Researcher: The target is ubiquitin-like small modifier protein 1 from Symbiobacterium, a small protein with a ubiquitin-like fold; the sequence may be one domain of it. The binder is a nanobody, numbered sequentially along its chain.
Target sequence: MRIRLYGLLRDAAERQTALEMDVCEGETVGSLIDRLVAKYPRMRPLLFERPGVLYRHVMIVRNGRDVRDGEGLATPVLPDDEMAIFPPSAGG
Starting binder sequence: EVQLVESGGGLVQAGESLRLSCAASGSVSNINFRGWYRQPPGKQREGVAAIFSDGFAYYAESVKGRFAISKANAKNTVYLQMNSLRPEDTAVYYCKVFYGGEVYWGQGTQVTVSS

Predicted complex (target, then binder):
């Protein structure tokens, strides 16, 4: 699964613009993001207000669609999916 | 704040083309996400196309090869070129913008494709 990073997330990911991650059985957007943050801890303050609660100013796009237009963090993910993550720009 | 003005909808025959425009007003720069959604009669709103700040574009499978999303950054405008229109493309089309950590929606423009 490919994950495209934008803004300050690139700095938090050692200046990578995209990542590859394996998809676990039963994985959701939320569980994938938790695993991503576990690998790159500096992403956590950019993405989460508190454990399990995404900042409302963060956009996660799965296959071109904002996950908030569907099941949000509970959205299932598949190995061939592409994801993009946009952190808060106004949040500094 | 950001205000979105959509234009370009209308009534066309199957096989014809339309170009939708969505202009963002206000003090905006570096818009991260711009997308087109549509709501067919009696159905839920669905994603049609999206373009990111770096130019990556995505399309729903049903419109691939017929629709093209593009942007003019100097005008803060996103376009949807809709070619080879079909009756099933009939819907209200909305633009969506993510800017400054906030989501903005246009008011929608009707596209009707008659057979």
């Amino acid at each position: 699964m490919r994950i495209r990073l934008y803004g300050l997330l690139r700095d938090a990911a050692e200046r990578q613009t995209a990542l590859e991650m394996d998809v676990c059985e039963g994985e959701t957007v939320g569980s994938l993001i938790d695993r991503l943050v576990a690998k790159y801890p500096r992403m956590r303050p950019l993405l989460f207000e508190r454990p399990g609660v995404l900042y409302r100013h963060v956009m996660i796009v799965r296959n071109g669609r904002d996950v908030r237009d569907g099941e949000g963090l509970a959205t299932p993910v598949l190995p061939d999916d592409e994801m993009a993550i946009f952190p808060p720009s106004a949040g500094g | 704040e950001v205000q979105l003005v959509e234009s370009g909808g209308g009534l066309v025959q199957a096989g014809e083309s339309l170009r939708l425009s969505c202009a963002a007003s206000g003090s905006v720069s570096n818009i991260n996400f711009r997308g087109w959604y549509r709501q067919p009669p009696g159905k839920q709103r669905e994603g049609v196309a999206a373009i990111f700040s770096d130019g990556f574009a995505y399309y729903a499978e049903s419109v691939k090869g017929r629709f093209a999303i593009s942007k003019a950054n100097a005008k803060n405008t996103v376009y949807l070129q809709m070619n080879s229109l079909r009756p099933e493309d009939t819907a209200v089309y909305y633009c969506k913008v993510f800017y400054g950590g906030e989501v903005y929606w246009g008011q929608g423009t009707q596209v009707t494709v008659s057979s």
Where does the binder sit?

Modeller: It sits on a strand surface with loops around it. The target's M59, V61, A84 and F86 form a greasy centre, with Y6 nearby. Around them lie charges: R4 and R56 are positive, while D66, D69 and E82 are negative. In the starting model, binder F33, F52 and F98 cover the centre, D54 hydrogen-bonds to target Y6, Y58 reaches target R4 and E82, and K96 forms salt bridges with target D66 and D69. Structures and outcomes alike come from computation, with interface scores standing in for any experiment.

Researcher: Trial 1 is the replacement F52→L in CDR2. The phenylalanine packs on target V61, A84 and F86. What does leucine do?

Modeller: The variant is expected to be a far stronger binder than the parent sequence, so L52 is carried forward. Leucine is still greasy but smaller, and it keeps only the packing on target F86. The listed contacts shrink, so they don't explain the gain.

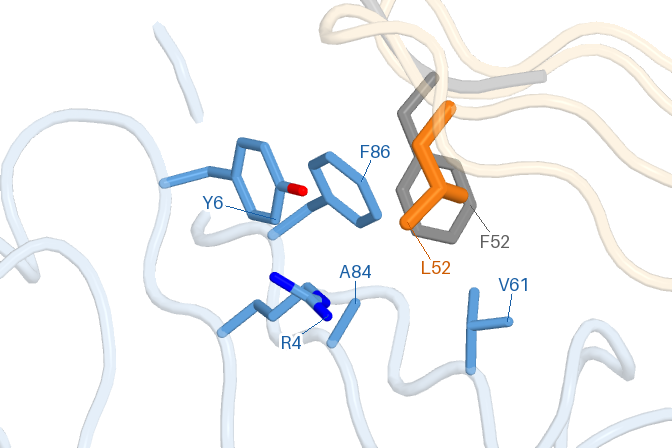
Replacement F52→L, with the old side chain gray, the new one orange and target residues R4, Y6, V61, A84 and F86 blue. Dashes in these pictures mark polar contacts in a single prediction; the text counts only contacts that most of the models share.

Researcher: Trial 2 combines N32→L in CDR1 with Y99→K and V103→I in CDR3. N32 packs on target F86, Y99 has no steady contact, and V103 only grazes target M59.

Modeller: This one is expected to be a far weaker binder, and the parent sequence stands. The model finds no reliable placement for the variant, so there are no new contacts to interpret. The three replacements came together, and the loss can't be assigned to any of them.

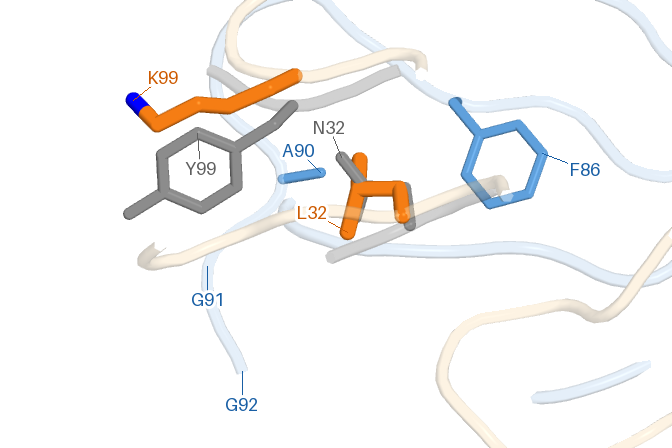
Replacements N32→L and Y99→K, shown with target residues F86, A90, G91 and G92.

Researcher: Trial 3 takes L52→D and Y58→V in CDR2, plus E102→L in CDR3. In the parent sequence, L52 packs on target F86, Y58 packs on target N63, G64 and E82 and hydrogen-bonds to E82, and E102 pairs with target R56 and hydrogen-bonds to H57.

Modeller: A far weaker binder is expected, and nothing is kept. Again the model offers no dependable pose. The set puts a charge where a greasy side chain met F86 and removes the acid facing R56, which plausibly hurts, though the trial can't separate the three effects.

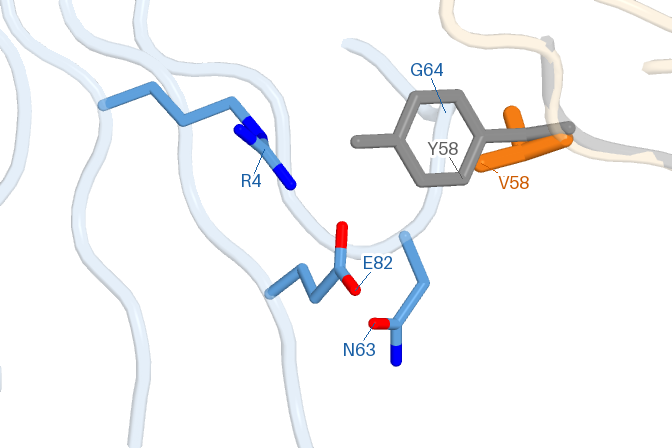
Replacement Y58→V laid onto the earlier design's pose, with target residues R4, N63, G64 and E82.

Researcher: Trial 4 stays in CDR1, with S29→N and F33→V. S29 has no steady contact; F33 packs on target M59 and V61.

Modeller: The pair is expected to make a far weaker binder, so F33 stays. N29 still has no steady contact. V33 keeps M59 but exchanges V61 for F86. Valine is smaller and not aromatic, so it may fill this spot less well, although the two replacements weren't separated.

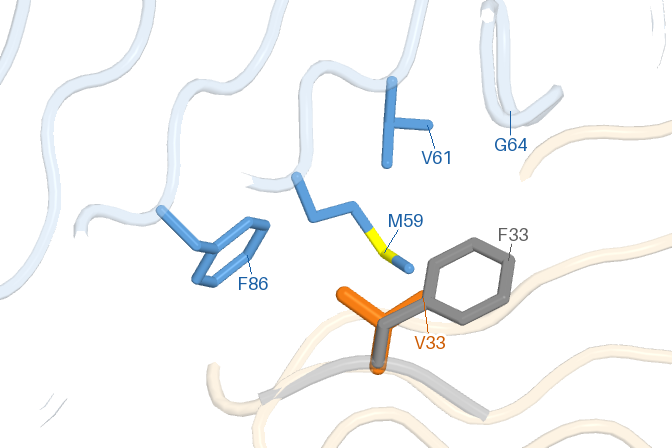
Replacement F33→V, with target residues M59, V61, G64 and F86.

Researcher: Trial 5 pairs F33→Y with Y58→M. One adds a hydroxyl to the ring on M59 and V61; the other removes the hydroxyl that bonds to target E82.

Modeller: It is expected to bind about as well as the parent sequence, which is therefore kept. Y33 holds the packing on M59 and V61 and its side chain gains a hydrogen bond to the backbone of target G64. M58 loses the bond to E82 but still packs there, and adds M83. The polar contact gained may offset the one lost.

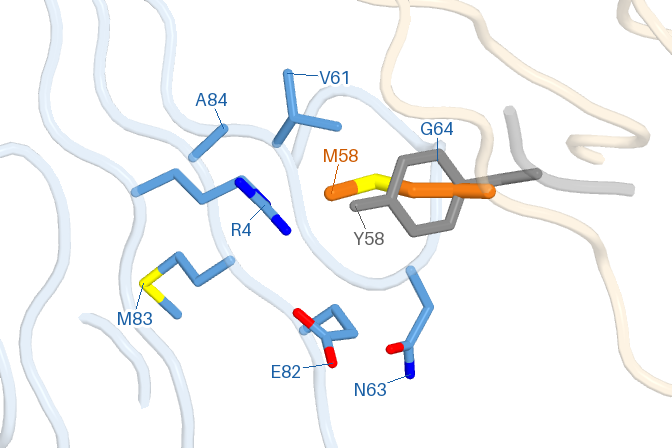
Replacement Y58→M, with target residues R4, V61, N63, G64, E82, M83 and A84.

Researcher: Trial 6 is Y58→M alone, with F33 left in place. Does methionine manage without the tyrosine at 33?

Modeller: No: it is expected to be a far weaker binder, and Y58 stays. M58 packs on target N63, G64 and E82 without the hydrogen bond to E82. Binder Y37 gains contacts with target R65 and D66, yet they don't rescue it. Set beside trial 5, this suggests that Y33 compensates for M58.

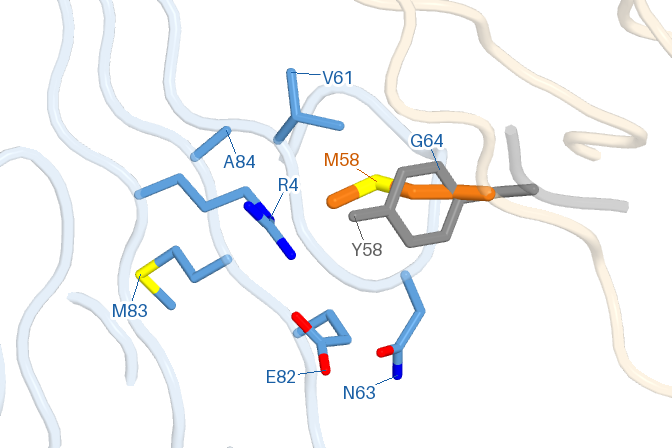
Replacement Y58→M on its own, with target residues R4, V61, N63, G64, E82, M83 and A84.

Researcher: Trial 7 joins S53→I in CDR2 with E102→D in CDR3. S53 merely brushes target Y6; E102 pairs with target R56 and hydrogen-bonds to H57.

Modeller: The double variant is expected to be a stronger binder, and both I53 and D102 enter the parent sequence. I53 now packs properly on Y6, while D102 keeps the salt bridge with R56 and gives up the bond to H57. Greasy contact with Y6 is a likely contributor, but the two replacements weren't tested apart.

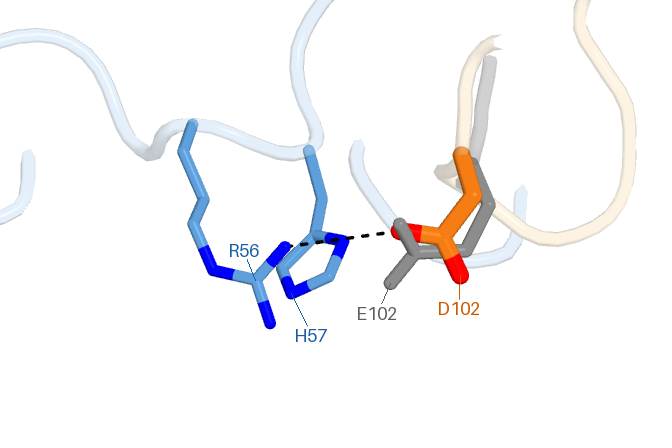
Replacement E102→D, with target residues R56 and H57.

Researcher: Trial 8 returns to Y58→M alone, now in the updated parent sequence.

Modeller: It is still expected to be a weaker binder, so Y58 remains. M58 touches more of the target this time, namely V61, N63, G64, E82 and M83, but the hydrogen bond to E82 is gone. Wider greasy contact apparently doesn't repay that loss by itself.

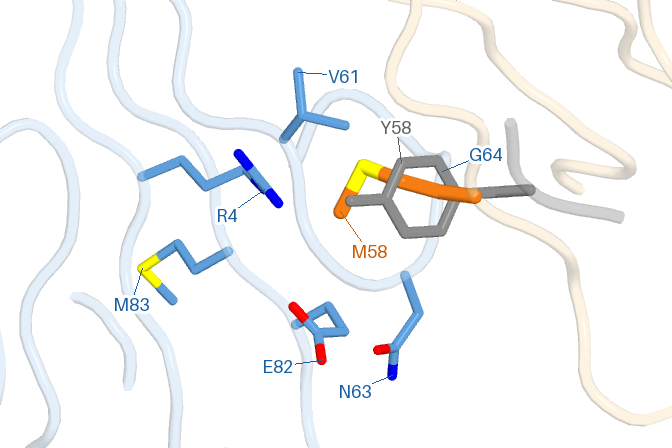
Replacement Y58→M in the updated parent sequence, with target residues R4, V61, N63, G64, E82 and M83.

Researcher: Trial 9 brings N30→D, Y58→I and V103→I. N30 has no steady contact, and V103 lies lightly against target M59 and D66.

Modeller: A far weaker binder is expected, and the parent sequence is unchanged. The predicted placement is too uncertain to read contacts from. Isoleucine can't make the side-chain hydrogen bond that Y58 makes to E82, which may contribute, but the other two replacements could matter as well.

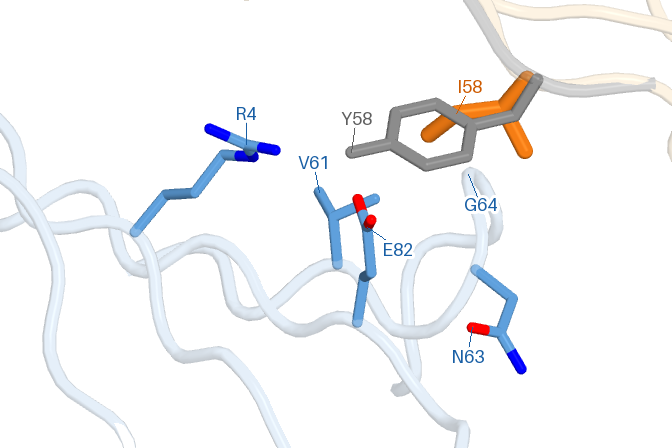
Replacement Y58→I laid onto the earlier design's pose, with target residues R4, V61, N63, G64 and E82.

Researcher: Trial 10 tries N30→S, Y58→F and G101→H. Phenylalanine keeps the ring at 58 without its hydroxyl, and G101 has a backbone hydrogen bond to target H57.

Modeller: It is expected to be a far weaker binder; none of the three is adopted. F58 packs on the same target residues, N63, G64 and E82, but lacks the hydrogen bond. H101 keeps its backbone bond and adds packing on H57, P88 and S89. The lost polar contact at E82 fits the result, though the bulk at 101 may also count.

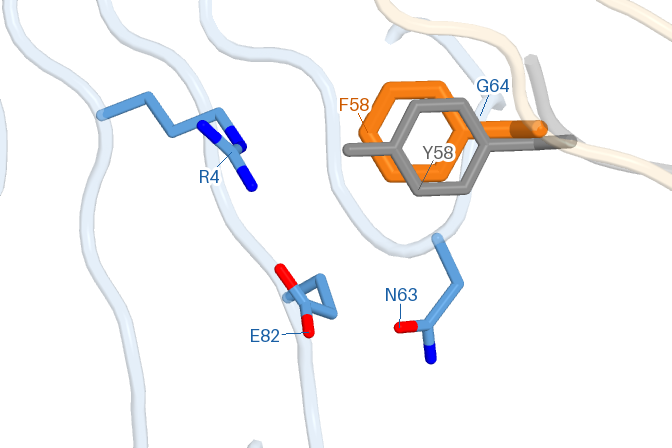
Replacement Y58→F, with target residues R4, N63, G64 and E82.

Researcher: Trial 11 has F56→L in CDR2 and F98→R in CDR3. F56 packs on target R4, F98 on target M59 and F86.

Modeller: The pair is expected to give a weaker binder, so both phenylalanines stay. L56 still packs on R4. R98 keeps M59, loses F86, and its side chain hydrogen-bonds to the backbones of H57 and P87. Putting a charge in a greasy setting is a plausible cost, but the trial doesn't isolate it.

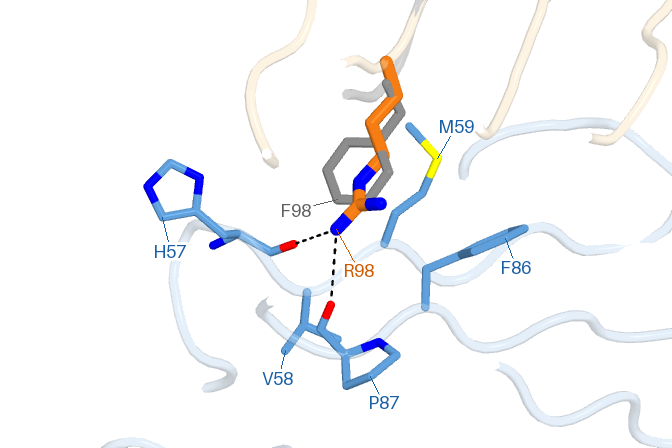
Replacement F98→R, with target residues H57, V58, M59, F86 and P87.

Researcher: Trial 12 is Y58→W alone, a larger aromatic at the same position.

Modeller: It is expected to be a far weaker binder, and Y58 stays. W58 packs on target N63, G64 and E82 just as tyrosine does, but the hydrogen bond to E82 disappears. An aromatic ring alone seems not to be enough here.

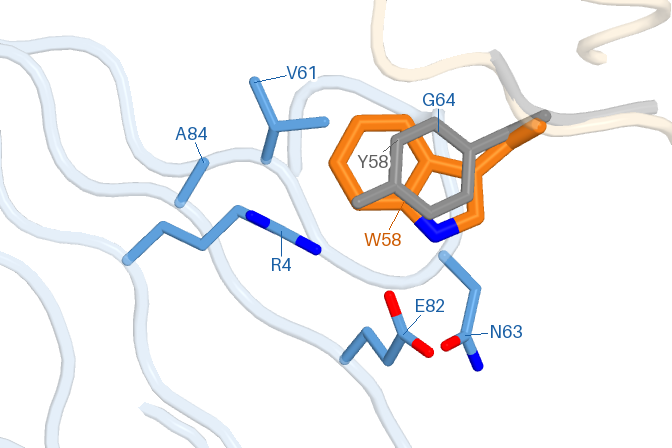
Replacement Y58→W, with target residues R4, V61, N63, G64, E82 and A84.

Researcher: Trial 13 combines N32→L, F56→D and D102→T. The aspartate at 56 would face target R4, while threonine would replace the acid that pairs with target R56.

Modeller: A weaker binder is expected, and the parent sequence holds. L32 still packs on F86. D56 does form a salt bridge with R4, but it also lies near E82, another negative charge. T102 loses the salt bridge with R56 and only grazes H57. That lost charge pairing may outweigh the new one, though the replacements came together.

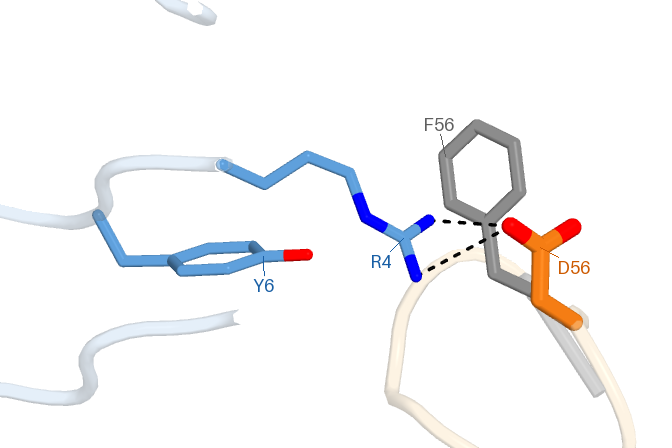
Replacement F56→D, with target residues R4 and Y6.

Researcher: Trial 14 makes D54→P and F56→Y, both in CDR2. D54 packs on and hydrogen-bonds to target Y6.

Modeller: This is expected to be a far weaker binder; D54 and F56 are retained. P54 has no steady contact, while Y56 keeps its packing on R4 and gains a hydrogen bond to it. Losing the polar side chain opposite Y6 is the likelier cause, but it isn't proven by a joint trial.

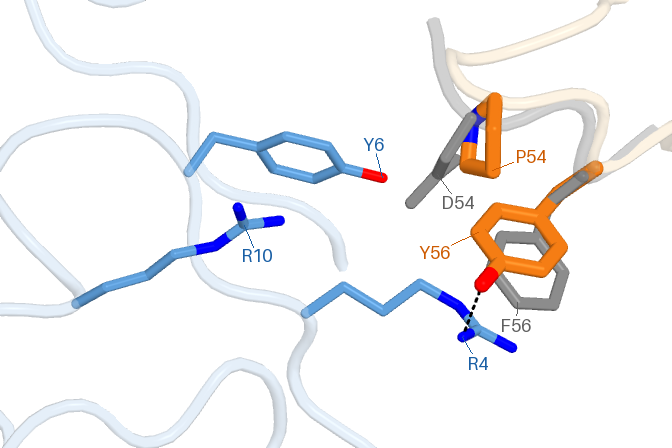
Replacements F56→Y and D54→P, with target residues R4, Y6 and R10.

Researcher: Trial 15 is F98→I alone, greasy but no longer aromatic.

Modeller: It is expected to be a far weaker binder, so F98 stays. I98 keeps target M59 but swaps F86 for D66. Elsewhere, Y58 loses its contacts with E82, and Y37 its packing on D69. The smaller, non-aromatic side chain probably serves this site less well.

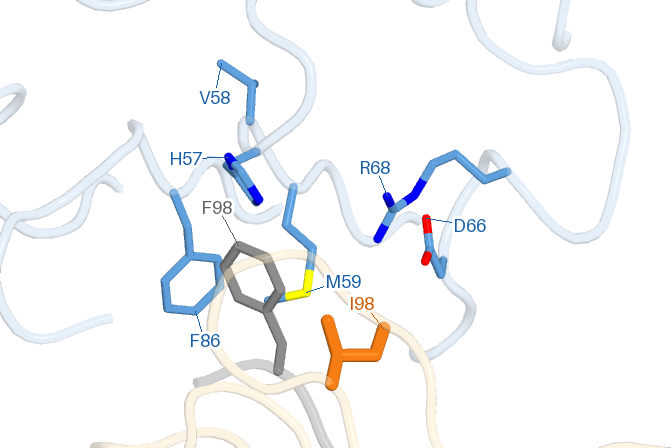
Replacement F98→I, with target residues H57, V58, M59, D66, R68 and F86.

Researcher: Trial 16 reunites F33→Y with Y58→M and adds V103→S, a small polar residue where valine had only light contact.

Modeller: The triple variant is expected to be a stronger binder, and Y33, M58 and S103 all join the parent sequence. Y33 hydrogen-bonds to the backbone of target G64, and M58 packs on V61, N63, G64, E82 and M83. Y37 also gains contacts with R65 and D66. As before, Y33 may make up for the bond M58 gives up; the share due to S103, which only grazes D66, is unknown.

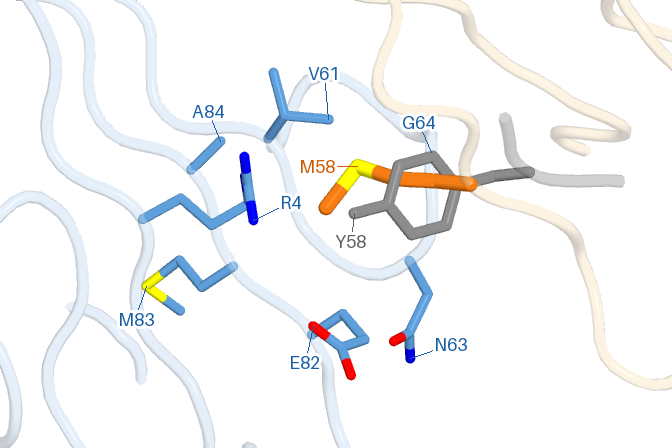
Replacement Y58→M alongside F33→Y and V103→S, with target residues R4, V61, N63, G64, E82, M83 and A84.

Researcher: Trial 17 is A50→S alone, in CDR2. A50 packs on target G64.

Modeller: It is expected to be a weaker binder, so A50 remains. S50 keeps that packing and even gains a side-chain hydrogen bond to the backbone of G64. Meanwhile M58 loses its packing on E82 and M83, which may cost more than the new bond returns.

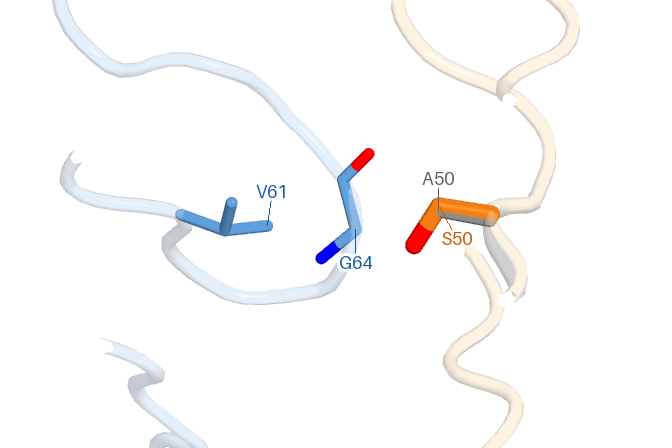
Replacement A50→S, with target residues V61 and G64.

Researcher: Trial 18 combines L52→V, F56→R and G101→W. L52 packs on target Y6 and F86, F56 on target R4, and G101 makes a backbone hydrogen bond to target R56.

Modeller: A far weaker binder is expected, and all three replacements are dropped. V52 loses Y6, and the binder's new R56 sits against R4, positive against positive. W101 packs on H57 and moves its backbone bond there, while M58 loses E82 and M83. The like charges are a plausible penalty, but no single replacement can be blamed.

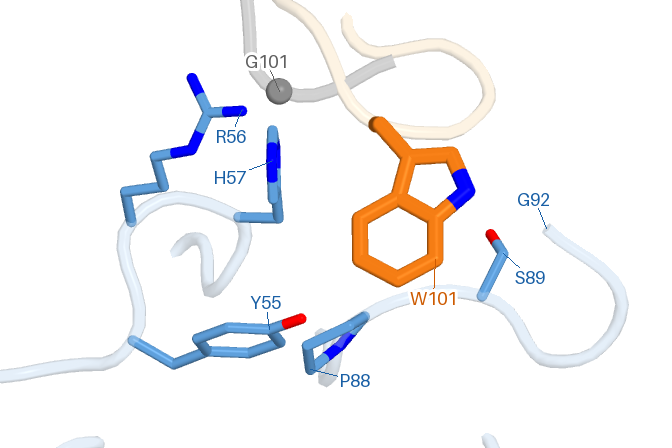
Replacement G101→W, with target residues Y55, R56, H57, P88, S89 and G92.

Researcher: Which sequence is the overall best?

Modeller: The parent sequence from trial 16, carrying F33→Y, F52→L, S53→I, Y58→M, E102→D and V103→S. It is expected to be a far stronger binder than the starting sequence.
Final binder sequence: EVQLVESGGGLVQAGESLRLSCAASGSVSNINYRGWYRQPPGKQREGVAAILIDGFAMYAESVKGRFAISKANAKNTVYLQMNSLRPEDTAVYYCKVFYGGDSYWGQGTQVTVSS

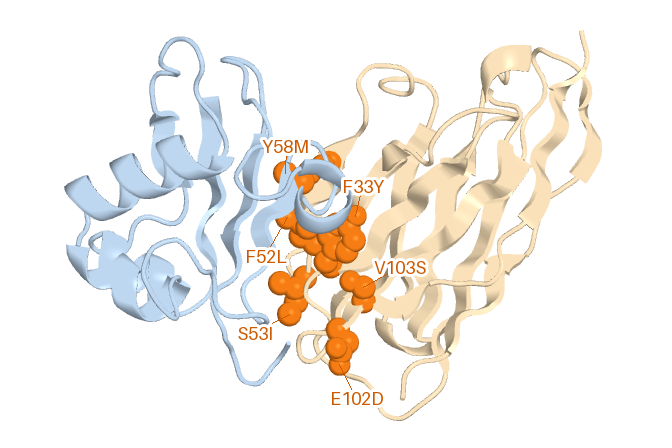
The whole final complex, with the target pale blue, the binder pale orange and the side chains that differ from the start as orange spheres.

Researcher: What does this target want from a binder?

Modeller: The predictions favor a greasy core with well-placed polar partners at its edge. At 52, leucine is preferred to phenylalanine. At 98, phenylalanine is preferred to isoleucine, and arginine also fared poorly, though in a pair. I53 suits target Y6, with its share of the gain unresolved.

Position 58 depends on its neighbour: tyrosine works with F33, whereas methionine is favored only alongside Y33. A small alanine is preferred at 50. The models also favor keeping D54 near target Y6, an acid at 102 facing target R56, and K96, never varied, facing target D66 and D69.

F56 is best left on target R4, and G101 left small, although their replacements were tried only in combinations. What to avoid is trading a polar contact for bulk alone, placing positive charge against R4, or assuming that one extra hydrogen bond will improve the whole interface.